# Reshaping a nanobody against a Sphingomonas peptidase inhibitor

The target is an I78 family peptidase inhibitor from Sphingomonas, possibly just one domain of it. The site spans a helix, neighbouring strands and loops, mixing nonpolar surface with charged side chains.

Target sequence: MKAGSIAVTLAAMALAGCATMTEAPPTGPCRVTQAMHQRYAGATFRERLRRTIQRDANAPVARILRDGVPATMDFRPERIDIHLDDGGRIDGLRCG

Starting nanobody (VHH, 121 residues): QVQLVESGGGLVQAGDSLRLSCAASGLTISTYTLGWFRQAPGREREFVASIYVSGNTRYGTDSVKGRFAISRDNAKNTMYLQMNSLKPEDTAVYYCAAKGFGNFGGQYDYWGQGTQVTVSS

This is the structural model for those sequences.
């Protein structure tokens, strides 16, 4: 009586493969690593990149900042601040 | 240990050109926003120019923008300020500065010691 065990194992592996294609949304708190600084410095900002940055930072909320544009001085541990230069390229990432 | 060292200052006459250099060690300038500031005696330090990581530039006033040009050479780890059509009001100590990727305030993280520029009429 050996035939039933192998078939069950293969079915479980197929279901696990499907589950691994879905990633959970970020929940916070925000974290920024040195690897992120190197990856994103000078990159052209676009909406797809916002979501990638938020996932990398585990940040459910994002804020875009620019020189000369007022922004609140509050600190939010779940928010990633994405600073853009005058040409729309990323030149800073920070939680807050 | 981070160091920024300015050079190229001196005494020149109005209308002359001068190029300042800022040699960096202990950091790789290509990942920093870099800036030039100046301070005349009895006055507050003022922003002159910056160059972003992307290479985009920003200038403090229209007078500076038409006469000064900021640039960098990543291979030499050095930033420059080309100053043309110098005027007596450009007389100041000039500082280079660098700010890290995570610092977007008006504060720069690293500063040079300054180099004197004196423009006689």
């Amino acid at each position: 009586m050996k035939a039933g065990s192998i078939a069950v194992t293969l079915a479980a592996m197929a279901l696990a493969g499907c589950a691994t294609m879905t990633e959970a949304p970020p929940t916070g708190p925000c974290r920024v690593t040195q690897a992120m600084h190197q990856r994103y410095a000078g990159a052209t900002f676009r909406e797809r990149l916002r979501r990638t940055i938020q996932r990398d930072a585990n940040a459910p909320v994002a804020r875009i900042l620019r020189d000369g544009v007022p922004a609140t001085m509050d600190f939010r541990p779940e928010r990633i601040d994405i600073h853009l230069d005058d040409g729309g390229r990323i030149d800073g990432l920070r939680c807050g | 240990q981070v160091q920024l060292v300015e050079s190229g200052g001196g005494l020149v006459q109005a209308g002359d050109s001068l190029r300042l250099s800022c040699a960096a060690s202990g950091l790789t300038i290509s990942t920093y926003t870099l800036g030039w500031f100046r301070q005349a005696p009895g006055r507050e330090r003022e922003f002159v120019a910056s160059i972003y990581v992307s290479g985009n530039t920003r200038y403090g006033t229209d007078s500076v923008k038409g006469r000064f040009a900021i640039s960098r050479d990543n291979a030499k780890n050095t930033m420059y300020l080309q100053m043309n059509s110098l005027k007596p009001e450009d007389t100041a100590v000039y500082y280079c500065a660098a700010k890290g990727f995570g610092n977007f305030g008006g504060q720069y993280d690293y500063w040079g010691q300054g180099t004197q520029v004196t423009v006689s009429s």

Numbering is sequential along each chain, with no antibody scheme. All structures and binding outcomes here are computed predictions, not measurements.

Initially, the nanobody's CDR3 sets Phe101 against the target's His37 and Ala41, and Phe104 against a patch running from Leu65 to Arg94. In CDR2, Tyr52 hydrogen bonds to the target's Asp67, while Ser54 and Asn56 bond to its Asp85. Each design is built on the parent, the best sequence so far, and succeeds it only by outranking it. Replaced residues always belong to the nanobody.

## Design 1

With histidine in place of Tyr52, proline in place of Asn103 and valine in place of Phe104, predicted binding is reduced. The parent's rings lie against the target's Asp85 and Asp91 (Tyr52) and its Leu65 patch (Phe104). Shrinking both may cost contact, but the variant has no reliable pose to check.

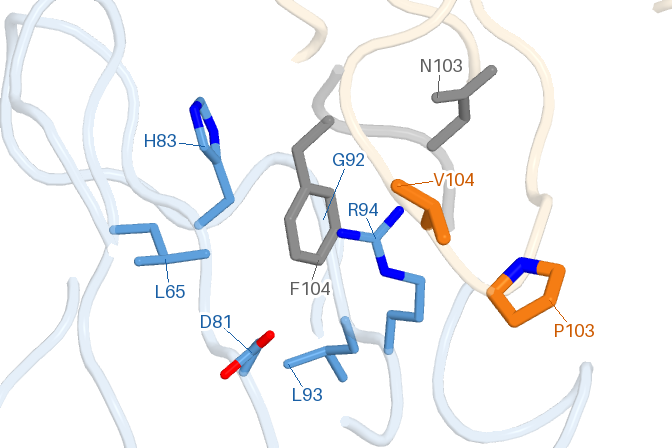
Val104 and Pro103, overlaid on the parent's pose near Leu65, His83 and Arg94, with old side chains gray, new ones orange and target residues blue. In every panel, a dashed line is a polar contact in that particular model; some don't hold up in repeat predictions, and the text doesn't count them.

## Design 2

Lysine in place of Tyr52, asparagine in place of Ser54, tyrosine in place of Arg58 and tyrosine in place of Phe104 are predicted to impair binding. Tyrosine cannot reproduce Arg58's salt bridge to the target's Asp86, although the modelled placement is too uncertain to blame any one replacement.

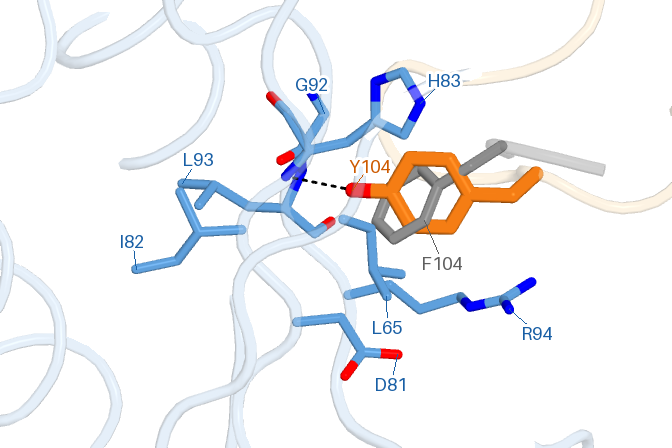
Tyrosine in place of Phe104, with the target's Leu65, Asp81, His83 and Arg94.

## Design 3

This design has leucine in place of Tyr52, serine in place of Phe101 and aspartate in place of Gly102, and it ranks lower. Leucine lacks the hydroxyl that reaches the target's Asp67, and serine offers little nonpolar surface to His37 and Ala41. No trustworthy complex emerges to test either explanation.

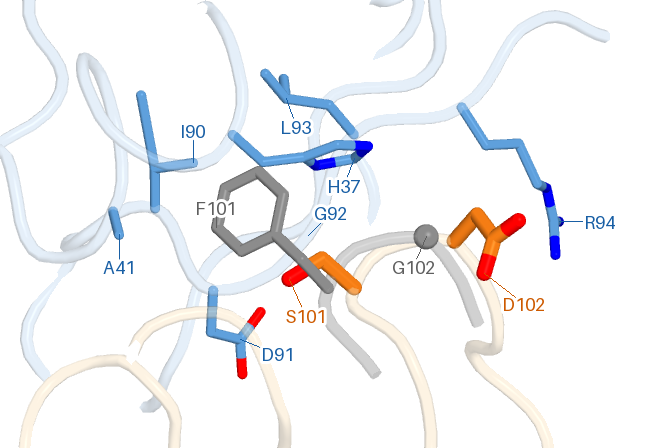
Ser101 and Asp102 beside the target's His37, Ala41 and Leu93.

## Design 4

Given asparagine in place of Tyr52, aspartate in place of Ser54, threonine in place of Gly102 and tryptophan in place of Phe104, the nanobody is predicted to bind more weakly. Ser54 bonds to the target's Asp85, which might repel an aspartate. With the docking unresolved, that remains a guess.

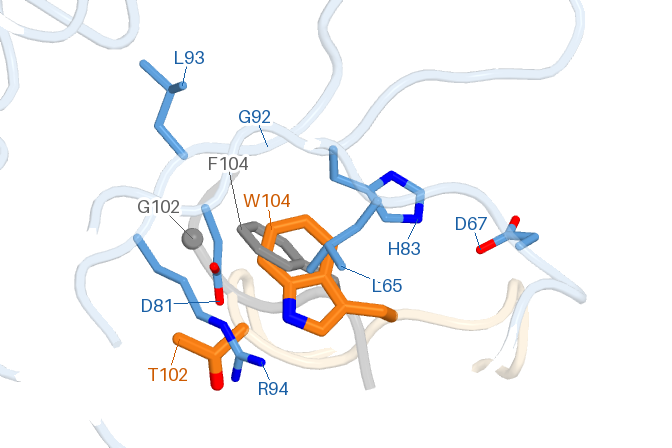
Trp104 and Thr102 with the target's Leu65, His83 and Arg94.

## Design 5

Aspartates in place of Thr31 and Tyr52, glycine in place of Ser54 and valine in place of Gly100 reduce predicted binding. Thr31 and Gly100 have no consistent contacts to lose. The other replacements remove hydrogen-bonding hydroxyls and bring negative charge toward the target's aspartates, a plausible penalty, though no dependable pose is found.

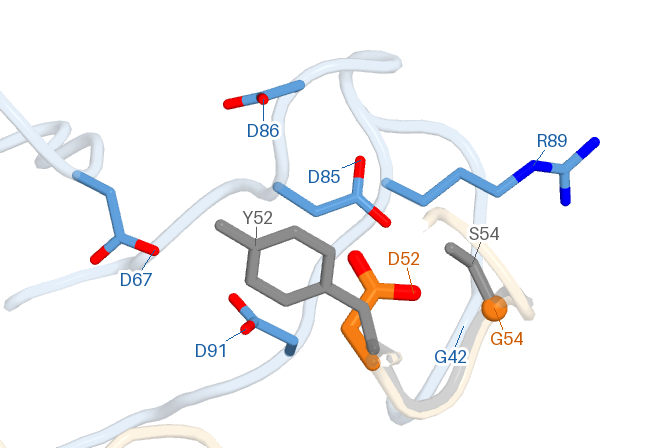
Asp52 and Gly54, overlaid on the parent's pose near the target's Asp67, Asp85 and Asp91.

## Design 6

Glutamate in place of Ser54, tryptophan in place of Phe101 and tyrosine in place of Gly102 give a design that ranks lower. Gly102 only grazes the target's His37, Leu93 and Arg94. Adjacent large rings might crowd that area, and glutamate might repel Asp85, but the binding geometry is unclear.

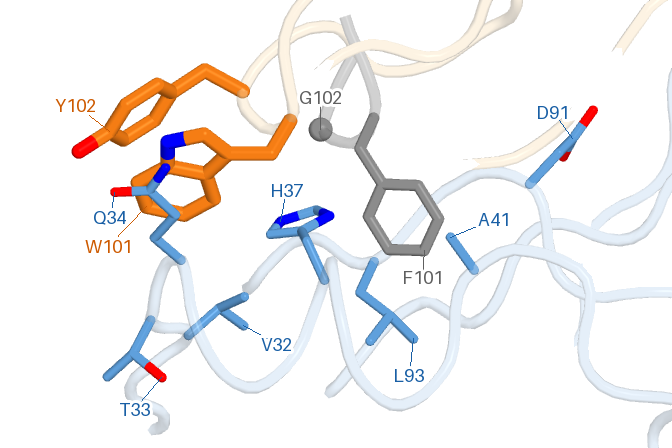
Trp101 and Tyr102 near the target's Gln34, His37 and Leu93.

## Design 7

Tyrosine in place of Gly100, alone, is predicted to impair binding. The glycine has no steady target contact and the variant cannot be placed reliably, so contacts do not explain this. Perhaps a bulky ring disturbs CDR3.

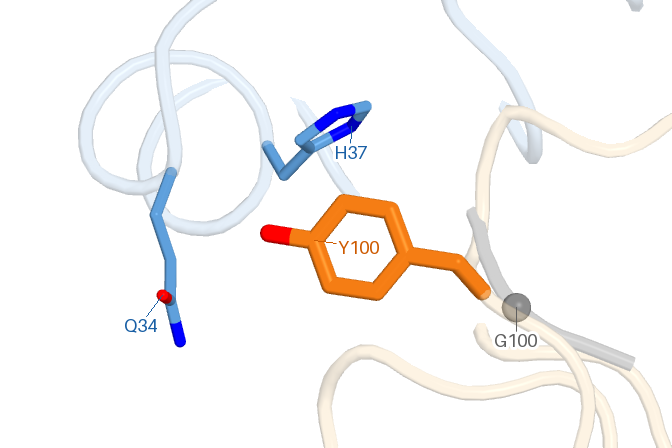
Tyrosine in place of Gly100, near the target's Gln34 and His37.

## Design 8

With leucine in place of Val53, asparagine in place of Ser54, isoleucine in place of Phe104 and serine in place of Gly105, the nanobody is predicted to bind much more tightly. This becomes the parent.

The pose shifts. Leu53 reaches the target's His37 as well as Ala41, and Asn54 bonds to the Ala41 backbone where serine bonded to Asp85. Ile104 covers the old phenylalanine patch except His83, while Ser105 merely brushes Asp67 and His83. The nanobody's Tyr52 switches its hydrogen bond from Asp67 to Asp85 and gains packing on Ala41 and Gly42; its Thr33 loses a bond to Asp91. A better overall fit seems likely, but credit cannot be divided.

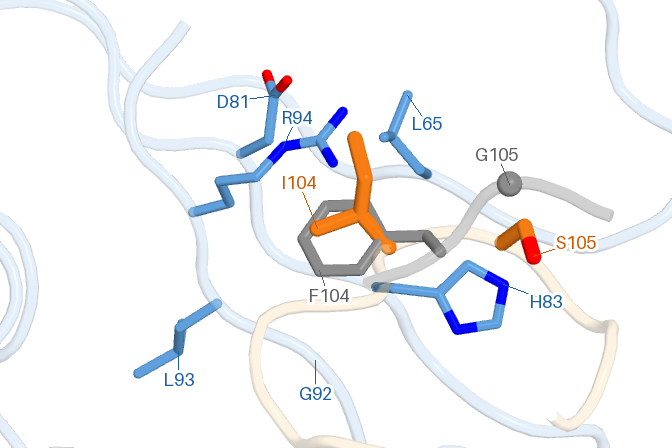
Ile104 and Ser105 with the target's Leu65, Asp81, His83 and Arg94.

## Design 9

Arginine in place of Lys99, alanines in place of Gly102 and Gly106, and phenylalanine in place of Ser105 reduce predicted binding. Arginine keeps the salt bridge to the target's Asp91 but loses the bond to its backbone. Ala106 touches Asp67 without glycine's backbone hydrogen bond, and Ile104 slips off Leu93. Phe105's new contact with Met73 apparently does not compensate.

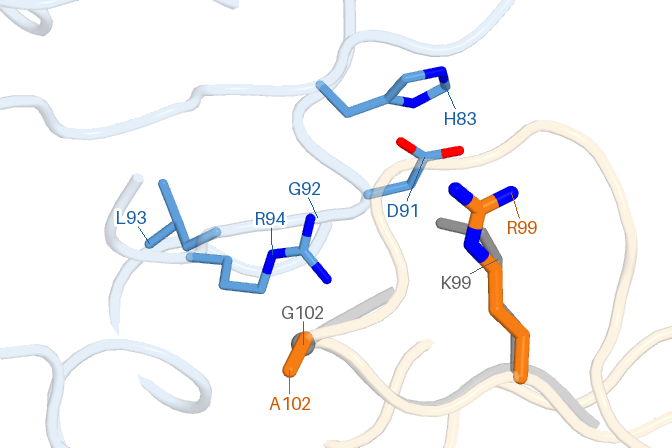
Arg99 and Ala102 beside the target's Asp91, Gly92 and Leu93.

## Design 10

Isoleucine in place of Asn56 improves predicted binding and is carried forward. In the shifted pose, the asparagine only skims the target's Gly42 and Arg89. Isoleucine packs against Gly42, and the nanobody's Asn54 gains a bond to the Gln38 backbone. Nonpolar bulk seems more useful here than an idle amide.

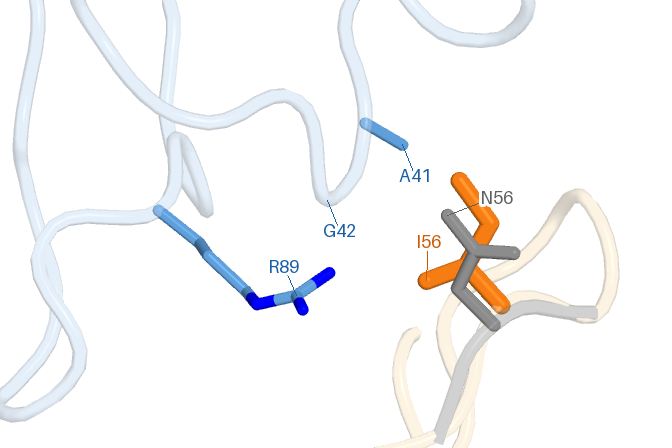
Isoleucine in place of Asn56, with the target's Ala41, Gly42 and Arg89.

## Design 11

With isoleucine in place of Gly106, the nanobody is predicted to bind much more weakly. As with alanine, contact with the target's Asp67 replaces the backbone hydrogen bond. Tyr52 also leaves Arg89, Lys99 loses its bond to the Asp91 backbone, and Ile104 leaves Leu93. Glycine probably allows a close approach that side chains obstruct.

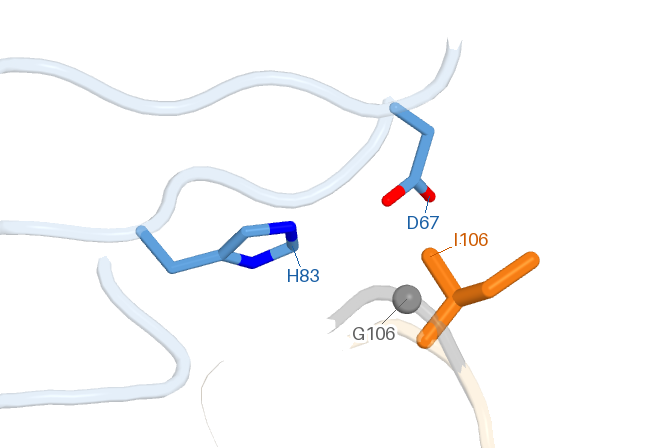
Isoleucine in place of Gly106, beside the target's Asp67 and His83.

## Design 12

Glutamate in place of Gly100, proline in place of Phe101 and threonine in place of Gly102 are predicted to improve binding, making this the new parent.

Proline retains packing on the target's His37 and the backbone-to-backbone bond with Leu93, but gives up phenylalanine's other contacts. Glu100 and Thr102 touch the target only lightly. The nanobody's Ser30 gains a backbone bond to Gln38, while Asn54 and Ile56 lose some contacts. These changes hardly explain the gain. A stiffer CDR3 is one possibility, though no replacement is tested separately.

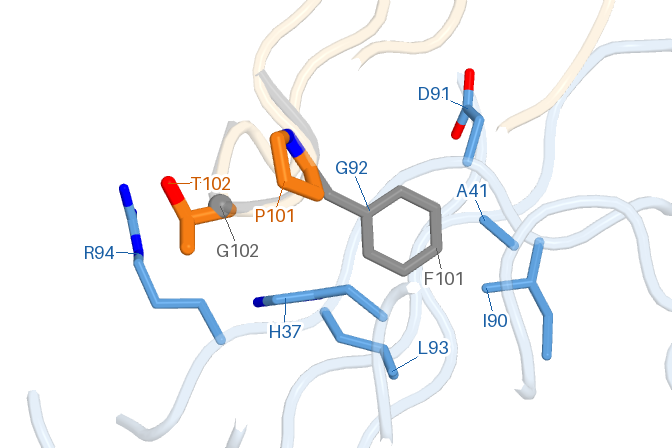
Pro101 and Thr102 with the target's His37, Ala41 and Leu93.

## Design 13

Threonine in place of Leu53 ranks lower. Leucine spans the target's His37, Gln38 and Ala41, whereas threonine reaches only Ala41, and Ser30's bond to Gln38 disappears. This helix face appears to suit a longer nonpolar side chain.

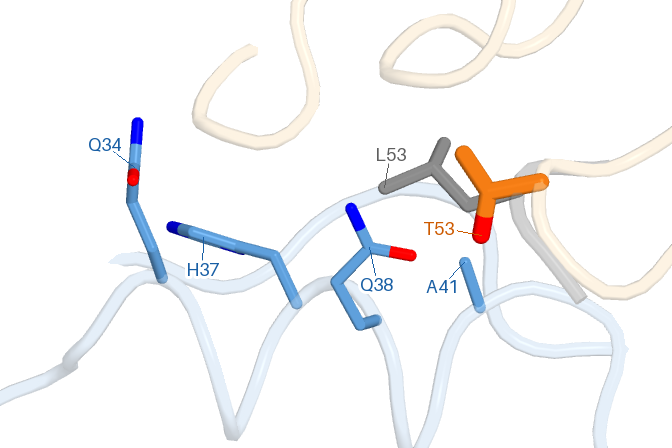
Threonine in place of Leu53, facing the target's His37, Gln38 and Ala41.

## Design 14

Predicted binding is reduced by histidine in place of Asn103. Both residues just graze the target's Asp91 and Gly92. Elsewhere, Asn54 and Lys99 gain bonds to the target's backbone, while Arg58, Lys99 and Ile104 lose some packing. This mixed exchange gives no clear explanation.

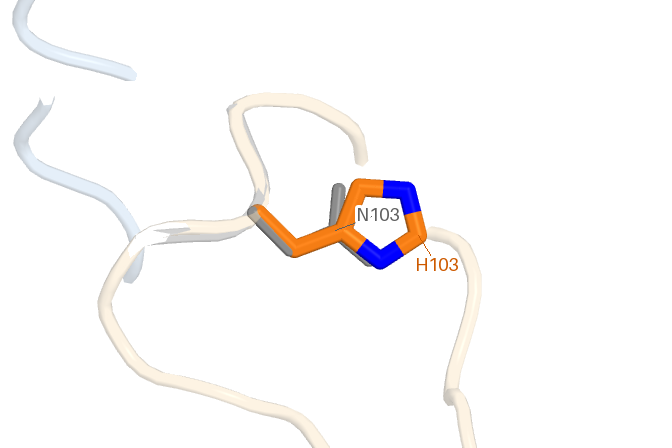
Histidine in place of Asn103, with no target residue close enough to draw.

## Design 15

Leucine in place of Tyr52, now by itself, is predicted to impair binding. Tyrosine lies across the target's Ala41, Gly42, Asp85, Arg89 and Asp91 and hydrogen bonds to Asp85. Leucine keeps only Ala41, and the nanobody's Arg58 ends up near the like-charged Arg89. Both the broad ring and its hydroxyl probably matter.

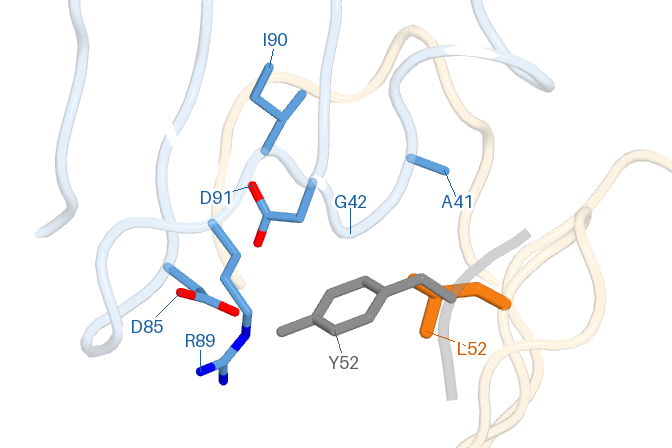
Leucine in place of Tyr52, among the target's Ala41, Asp85, Arg89 and Asp91.

## Design 16

With aspartates in place of Ser30 and Leu53 and valine in place of Ile104, predicted binding is greatly reduced. Valine touches the same target residues as isoleucine. Asp30 loses the backbone bond to Gln38, and Asp53 bonds to His37 but abandons Gln38 and Ala41. Arg58 again approaches Arg89. Lost helix coverage would fit the threonine result, although the replacements are not separated.

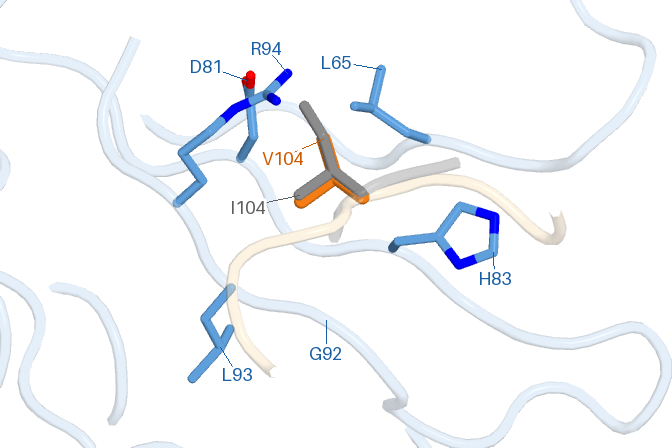
Valine in place of Ile104, against the target's Leu65, His83 and Arg94.

## Design 17

Glycine in place of Asn103 ranks far lower. Direct contact remains faint, but Ile104 leaves the target's Leu65 and Tyr52 leaves Arg89, while Arg58 gains a salt bridge to Asp86. Since histidine also lowers predicted binding, asparagine may help shape CDR3; its own target contacts do not explain the drop.

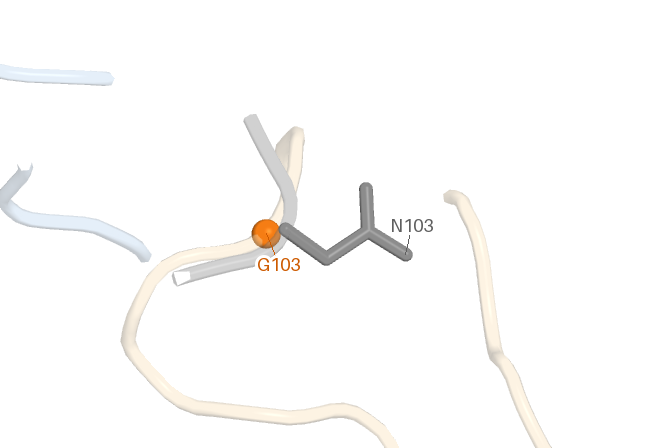
Glycine in place of Asn103, with the parent overlaid on the new pose and no target residue near enough to draw.

## The best design

Design 12, which includes the replacements from designs 8 and 10, ranks highest. It is predicted to bind much more tightly than the start, with a confidently modelled interface.

Final sequence: QVQLVESGGGLVQAGDSLRLSCAASGLTISTYTLGWFRQAPGREREFVASIYLNGITRYGTDSVKGRFAISRDNAKNTMYLQMNSLKPEDTAVYYCAAKEPTNISGQYDYWGQGTQVTVSS

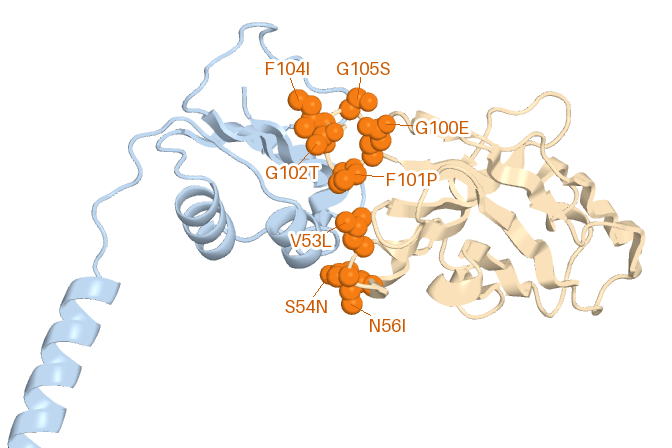
The final complex, target pale blue and nanobody pale orange, with side chains that differ from the start as orange spheres.

## What this target wants

In CDR2, the predictions favor tyrosine at 52, packing broadly and bonding to the target's Asp85, and a nonpolar side chain such as leucine at 53 across His37, Gln38 and Ala41. Isoleucine is preferred over asparagine at 56, where it finally rests on Arg89. The nanobody's Asn54 bonds to the Ala41 backbone, and its Arg58 pairs with Asp85.

In CDR3, the favored arrangement has Lys99 pairing with the target's Asp91, Pro101 against His37 with a backbone bond to Leu93, and Ile104 covering the Leu65 patch. These choices are supported only in combination, but show that neither 101 nor 104 must be aromatic. Gly106 bonds to Asp67 through its backbone, and Asn103 is worth keeping despite its slight contact.

The predictions argue against replacing Tyr52, putting short polar residues at 53, adding a side chain at 106, or using histidine or glycine at 103. Tyrosine at 100 is also disfavored, at least in the starting design.